# Side-chain recognition between a minibinder and a PadR-family protein

The target was a transcription regulator PadR N-terminal domain-containing protein from Actinomycetes.

Target sequence: MSLRYALLALLTAGPLTGYDAAKRFGGSVGHVWHAPDSQIYPELRRMEKDGLIQGEQVRWGPRSTKTQYSITDDGIAAFRAWMNTPLDHAPERDAHHMQAAYFEWADPDRAREILHKHIEYYSTQVELLTAVRDGIKAGTDPAIVRRLDHYPAHEHARIIAYKAYTYDGMIARSRSEIDWAHKGLALLDELAGTESSPPDHDDDSATEHPVAPRS

Starting minibinder: SLQELVARELQEALRAAGYPDAVVVPSEDDPLGMTVDVRVTVNGKVIYDETLTLFEALLWLRKLRANLQ

This is the structural model for those sequences.
């Protein structure tokens, strides 16, 4: 359901090929929506069948074509209706946070490595998201330029403001992940002063000897 | 553009890391500005030829810069 409306949202800035839409959602950056090609192309076909988008074959080099999709009036109406519908929240699932909750089962040096990789990932994400947000505000980001070309000039400031607002949120979330990982490194250093070692099945008491999880 | 900046920075970092024939350019026909193309040649042989997202390119750039320090 949400993939359909994410695809409609992209198409409100003009036609795109399925390939361009898949590139938008296949990457890890701009975590508004992530979806594999195996979900994206079938959904585009369903949306065309339902009359929300219209496909046209366009030339792509001398011997090939690609399908270019355009949003229809029914697609615009569906997207507007969805934008006026409050969404339910879903429980968050994050394997990295779950793994950290059980770091007593990890080698402390391995746990440090995990947290350093987490910092590297989110520091890179902050750098990219900040650069994109700055380009949006300056009117130089290619996606925002393309979108603004489809709307009257008096709408531009509002369009930019909502995009920048969304990127500010993603940046803040990414910074929180960096801060969390730094606190984890500090905790690992603190616990190393207490003769930290791989736990010997410490489940808060003298439990009946469960098997150690490694190997 | 951001693609051009990222491409230039990654190309320079690859060349400084020992790949003087590395070429990184913004991808053609990329209306959303999301990817760069990377080709690394050593002794006339292409050893790497991929399209990367800007995120992937920045990760690589950070690793290359960290190794040079």
């Amino acid at each position: 359901m949400s993939l359909r409306y994410a695809l409609l949202a992209l198409l409100t800035a003009g036609p795109l090929t399925g390939y361009d839409a898949a590139k938008r959602f296949g990457g890890s950056v701009g975590h508004v929506w992530h979806a594999p090609d195996s979900q994206i192309y079938p959904e585009l076909r369903r949306m065309e069948k339902d009359g929300l988008i219209q496909g046209e074959q366009v030339r792509w080099g001398p011997r090939s074509t690609k399908t270019q999709y355009s949003i229809t009036d029914d697609g615009i109406a569906a997207f507007r209706a969805w934008m006026n519908t409050p969404l339910d929240h879903a429980p968050e699932r994050d394997a990295h946070h779950m793994q950290a909750a059980y770091f007593e089962w990890a080698d402390p040096d391995r746990a440090r490595e995990i947290l350093h990789k987490h910092i590297e990932y989110y520091s890179t994400q902050v750098e990219l998201l900040t650069a994109v947000r700055d380009g949006i505000k300056a009117g130089t980001d290619p996606a925002i330029v393309r979108r603004l070309d489809h709307y009257p000039a008096h709408e531009h400031a509002r369009i930019i403001a909502y995009k920048a607002y969304t990127y500010d949120g993603m940046i803040a979330r990414s910074r929180s992940e960096i801060d969390w990982a730094h606190k984890g490194l500090a905790l690992l250093d603190e616990l190393a002063g207490t003769e930290s070692s791989p736990p010997d099945h410490d489940d808060d008491s003298a439990t009946e000897h469960p098997v150690a999880p490694r190997s | 553009s951001l693609q051009e900046l990222v491409a230039r920075e990654l190309q320079e970092a690859l060349r400084a890391a020992g790949y003087p024939d590395a070429v990184v350019v913004p991808s053609e026909d990329d209306p959303l500005g999301m990817t760069v193309d990377v080709r690394v040649t050593v002794n006339g042989k292409v050893i790497y030829d991929e399209t990367l997202t800007l995120f992937e390119a920045l990760l690589w750039l950070r690793k290359l810069r960290a190794n040079l320090q």

All structures and outcomes described here were predicted by computation, and none was measured.

## Binder helix 2 and the scaffold behind it

The first step was R62Y, in binder helix 2. R62 lay against the target's S123 and T124, hydrogen-bonded to T124 and the S123 backbone, and formed a salt bridge with E127. Once tyrosine was introduced, the design became a weaker predicted binder than the start, which remained the reference, or best design so far. The variant could not be placed reliably on the target, but losing the positive charge beside E127 was a plausible cause.

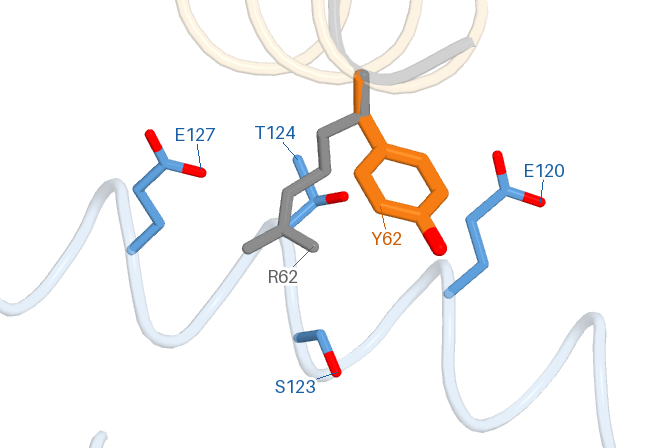
R62Y overlaid on the earlier pose, with the old side chain gray, the new one orange, and target residues E120, S123, T124 and E127 blue. Here and below, any dashes link polar atoms that lie close in one sampled model; a bond that most other predictions lack is treated as absent in the text.

The next step evaluated I47V, at a strand 3 position with no lasting target contact. This design was predicted to bind about as strongly as the reference and was not kept. Valine made no regular contact either.

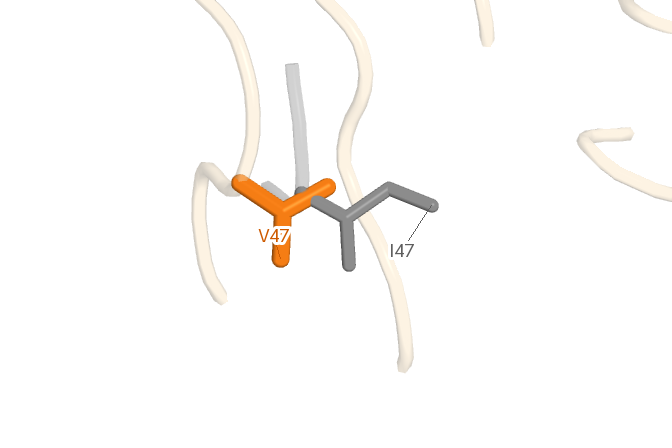
I47V, with no target residue near enough to be shown.

L59S changed a helix 2 leucine that rested on the target's T124. Against the reference, it likely lost on predicted binding and was set aside. No dependable pose emerged, though a small, polar serine would probably cover less of the threonine than leucine had.

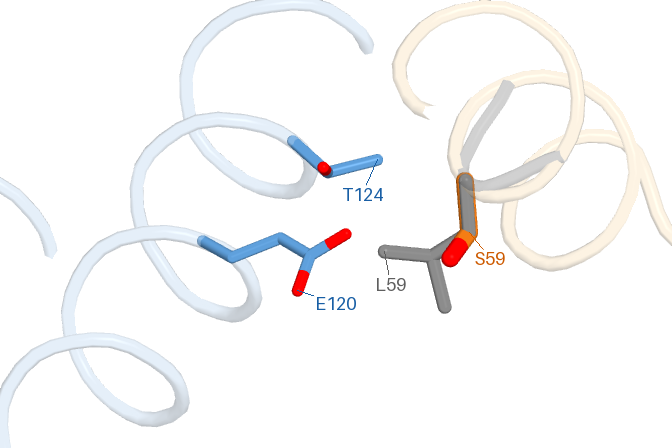
L59S overlaid on the earlier pose, beside target residues E120 and T124.

One helical turn along, K63R replaced a lysine that only grazed the target's E120. The mutation greatly strengthened the modelled interaction and became the reference. R63 packed against E120 and formed a salt bridge with it, despite the nearby positive charge of the target's K117, while binder R62 lost its packing on T124. Since lysine and arginine carry the same charge, the gain probably came from arginine's longer reach and its broad guanidinium group, which pairs well with a carboxylate.

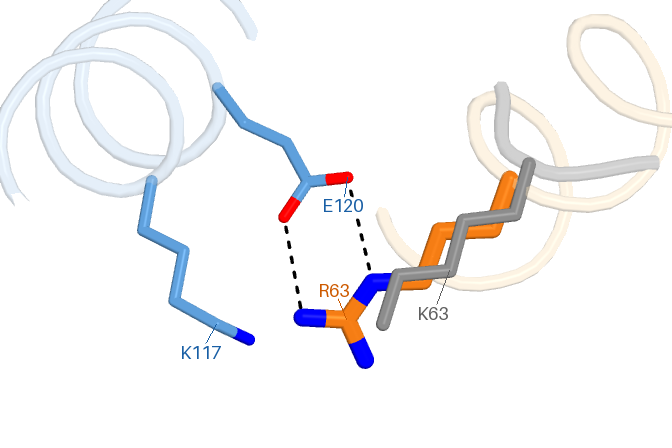
K63R with target residues K117 and E120.

## The target surface around T124, E127 and L128

L54Y altered a helix 2 leucine in contact with the target's L128. With tyrosine in place, the design became a far weaker predicted binder, and L54 stayed. The bound arrangement was uncertain; a bulky ring with a hydroxyl may have fitted poorly where aliphatic side chains had met.

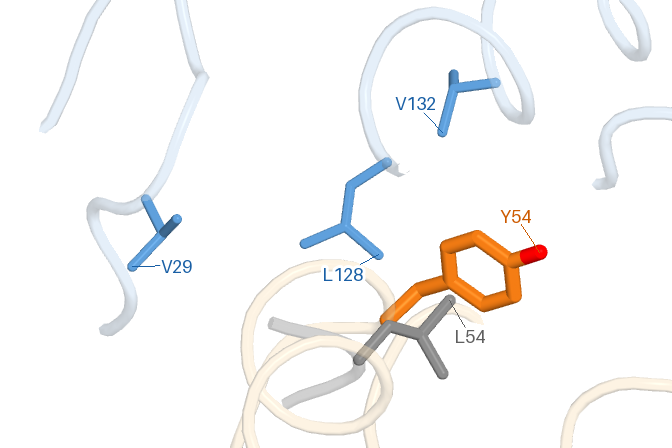
L54Y with target residues V29, L128 and V132.

The following step evaluated L59V, where leucine now touched the target's E120 as well as T124. The variant was computed to bind far more weakly than the reference and was dropped. It had no trustworthy pose. Together with L59S, this suggested that the position needed leucine's length as well as its nonpolar character, although valine and serine are also poorer helix formers.

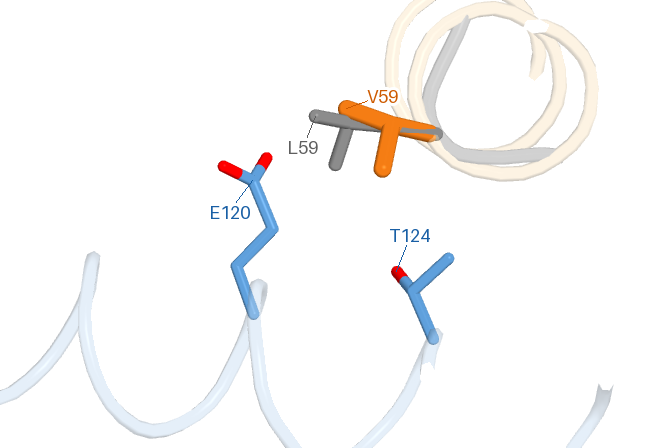
L59V overlaid on the earlier pose, beside target residues E120 and T124.

L61R changed a helix 2 residue that had no consistent contact with the target. Against the reference, it likely won on predicted binding, and it was carried forward with K63R. R61 formed a salt bridge with the target's E127, and binder R62 gained packing on E120. These gains apparently outweighed the approach of binder E9 to the similarly charged E127 and the loss of contact between binder P31 and the target's D20.

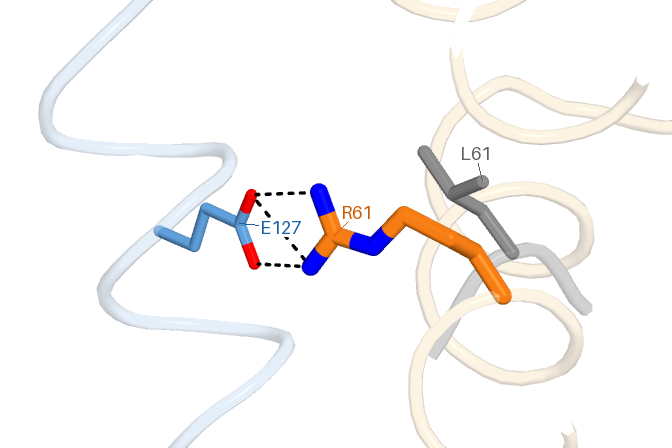
L61R with target residue E127.

F55V replaced a helix 2 phenylalanine nestled among the target's Y121, T124, Q125 and L128. Its predicted effect was to weaken the interaction severely, so F55 was retained. The variant's placement was unresolved, but valine was presumably too small to span the surface that the ring had covered.

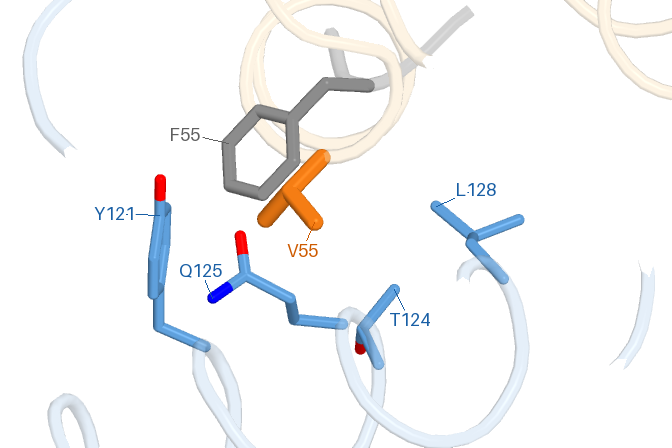
F55V with target residues Y121, T124, Q125 and L128.

L58W exchanged a helix 2 leucine lying against the target's E127 and L128. Once tryptophan was introduced, predicted binding became much weaker, and the reference stood. W58 packed on T124 and L128 and hydrogen-bonded to E127, but the binder lost both the R61 salt bridge and the contact of L54 with L128. The large indole seemed to make its contacts at its neighbours' expense, and new packing by binder P31 and F55 did not compensate.

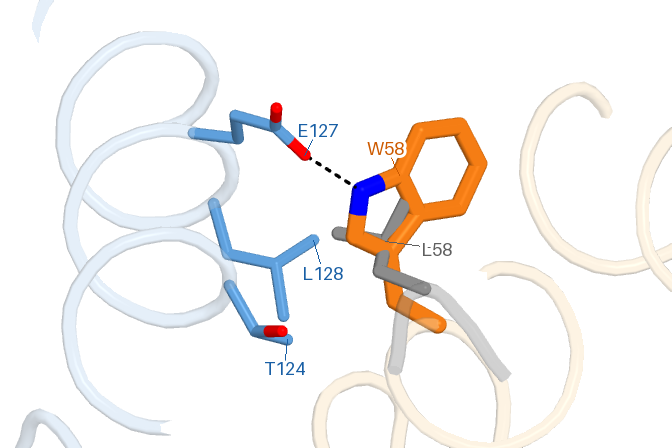
L58W with target residues T124, E127 and L128.

R62L was evaluated next. The binder's arginine now touched the target's E120 and S123, still hydrogen-bonding to S123 and T124 and pairing with E127. The variant was predicted to bind far more weakly than the reference and was discarded. Like R62Y, it gave no reliable pose. Neither an aromatic nor an aliphatic side chain had replaced arginine, which pointed to its charge and hydrogen bonds as the important features.

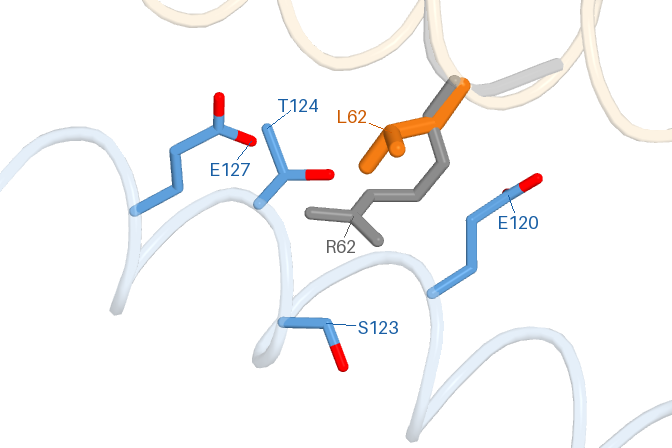
R62L overlaid on the earlier pose, beside target residues E120, S123, T124 and E127.

## The binder loop and the interface margins

L32D changed a binder loop residue that leaned on the target's R24, P142 and A143. Against the reference, it likely came out ahead on predicted binding, and it joined K63R and L61R. D32 gave up P142 and A143 but stayed against R24, adding a salt bridge to it and a hydrogen bond to the target's S28. A carboxylate appeared to suit this basic, polar patch better than a hydrocarbon did.

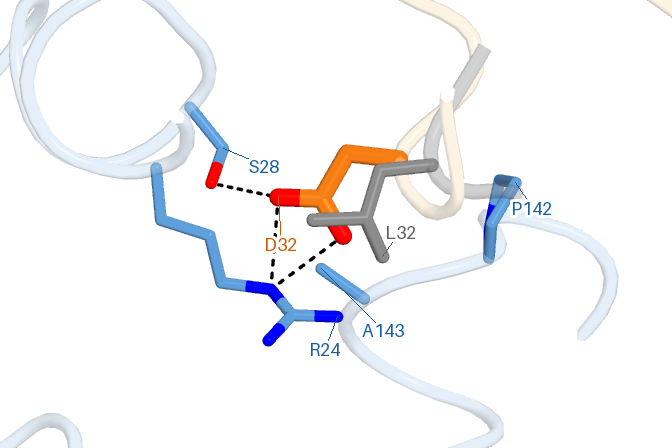
L32D with target residues R24, S28, P142 and A143.

N67A lay near the end of helix 2, where asparagine had no regular partner on the target. The mutation left the computed binding essentially unchanged and was not adopted. Alanine also lacked a partner, and a new hydrogen bond from binder W60 to the backbone of the target's V211 brought no evident benefit.

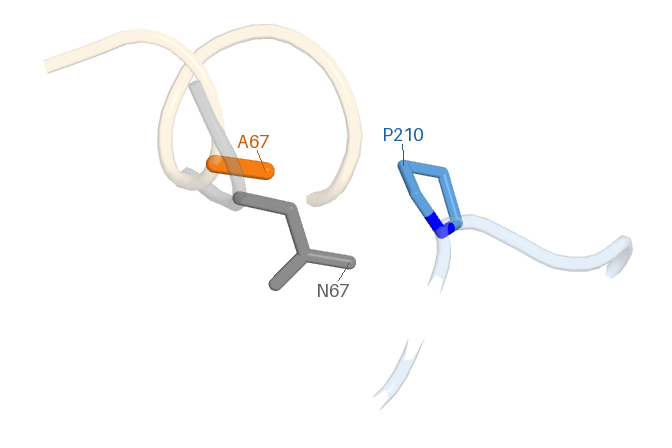
N67A with target residue P210.

L5R replaced a helix 1 leucine that made no sustained target contact. With arginine there, the design became neither a tighter nor a weaker predicted binder, and the reference was kept. R5 only brushed the target's E127 and A131. Unlike R61, it formed no salt bridge, which may explain why the added charge achieved little.

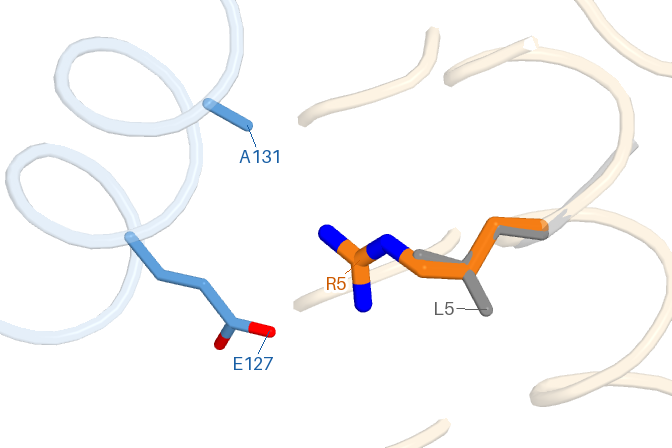
L5R with target residues E127 and A131.

## The nonpolar face of helix 2, and strand 1

Another step evaluated L58K, at the leucine that met the target's E127 and L128. This design was expected to bind more weakly than the reference and was not retained. Lysine touched the same residues, but binder R61 lost its salt bridge to E127 and binder R62 its hydrogen bond to the S123 backbone. As with tryptophan, the cost seemed to lie in disturbing neighbouring interactions that leucine had allowed.

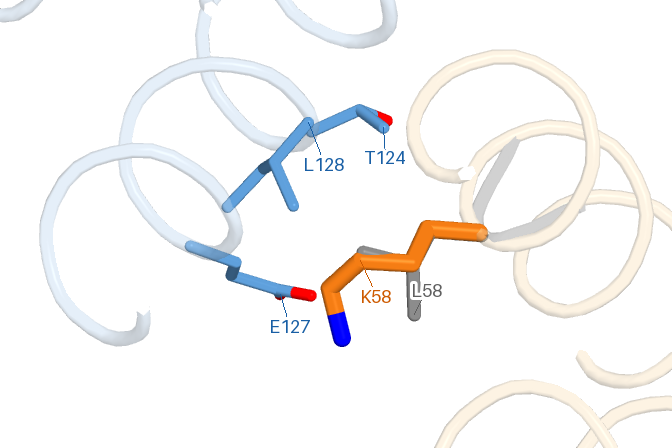
L58K with target residues T124, E127 and L128.

F55R exchanged the ring that contacted the target's Y121, T124, Q125 and L128. Against the reference, it likely lost by a wide margin on predicted binding and was rejected. Arginine kept only Y121 and L128, and binder L59 came away from T124. A flexible, charged chain was probably a poor substitute for a broad nonpolar face.

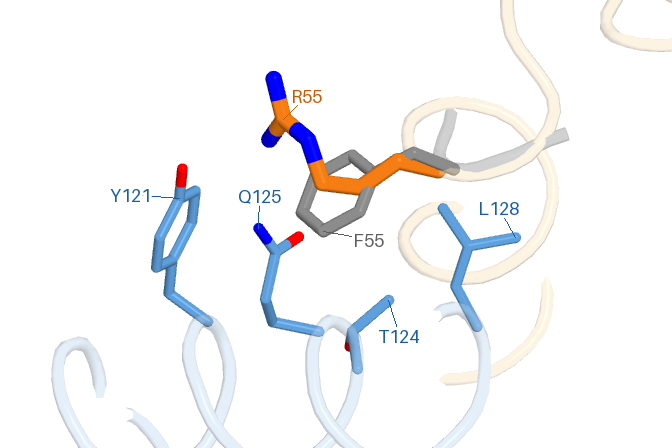
F55R with target residues Y121, T124, Q125 and L128.

F55V was then tried again, on the reference that now carried D32, with the phenylalanine's partners unchanged. The mutation sharply weakened the modelled interaction, and F55 remained. Valine reached the target's T124 and Q125 but neither Y121 nor L128. Binder L59 picked up Y121, while binder D32 lost its packing on R24. Hydrophobicity alone seemed insufficient without the size of the ring.

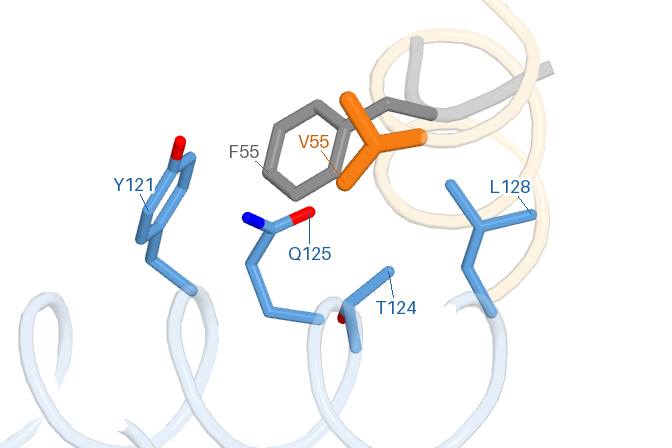
F55V in the D32 background, with target residues Y121, T124, Q125 and L128.

V25E changed a strand 1 valine with no persistent target contact. Once glutamate was introduced, predicted binding stayed about level with the reference, and the mutation was not kept. E25 likewise found no stable partner on the target.

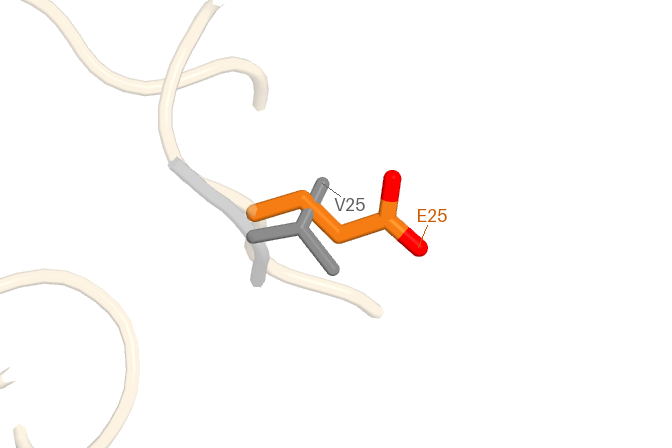
V25E, with no target residue near enough to be shown.

## The interface as a whole

The best design carried L32D+L61R+K63R and was predicted to bind far better than the start, with a confidently modelled interface.

Final sequence: SLQELVARELQEALRAAGYPDAVVVPSEDDPDGMTVDVRVTVNGKVIYDETLTLFEALLWRRRLRANLQ

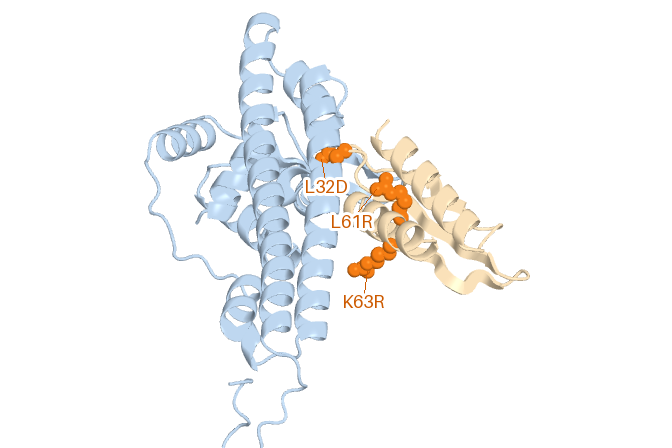
The final complex, with the target pale blue, the binder pale orange, and the side chains changed by L32D+L61R+K63R as orange spheres.

The predictions favored a binder helix with a nonpolar face next to a run of arginines. Binder F55 supplied an aromatic ring for the target's Y121, T124, Q125 and L128. Leucine was preferred to every replacement tried at binder positions 54 and 58, against L128, and at 59, against T124. Arginines at 61 and 62 paired with the target's E127, and arginine at 63 with E120. In the binder loop the preferred charge was reversed, with aspartate at 32 meeting the target's R24 and S28.

The changes to avoid, by these predictions, were valine or arginine at binder position 55, shorter side chains at 59, large aromatics at 54 or 58, lysine at 58, and uncharged replacements at 62. Mutations at 5, 25, 47 and 67 made little difference. Added charge helped only where it formed a salt bridge with the target and left the central packing intact.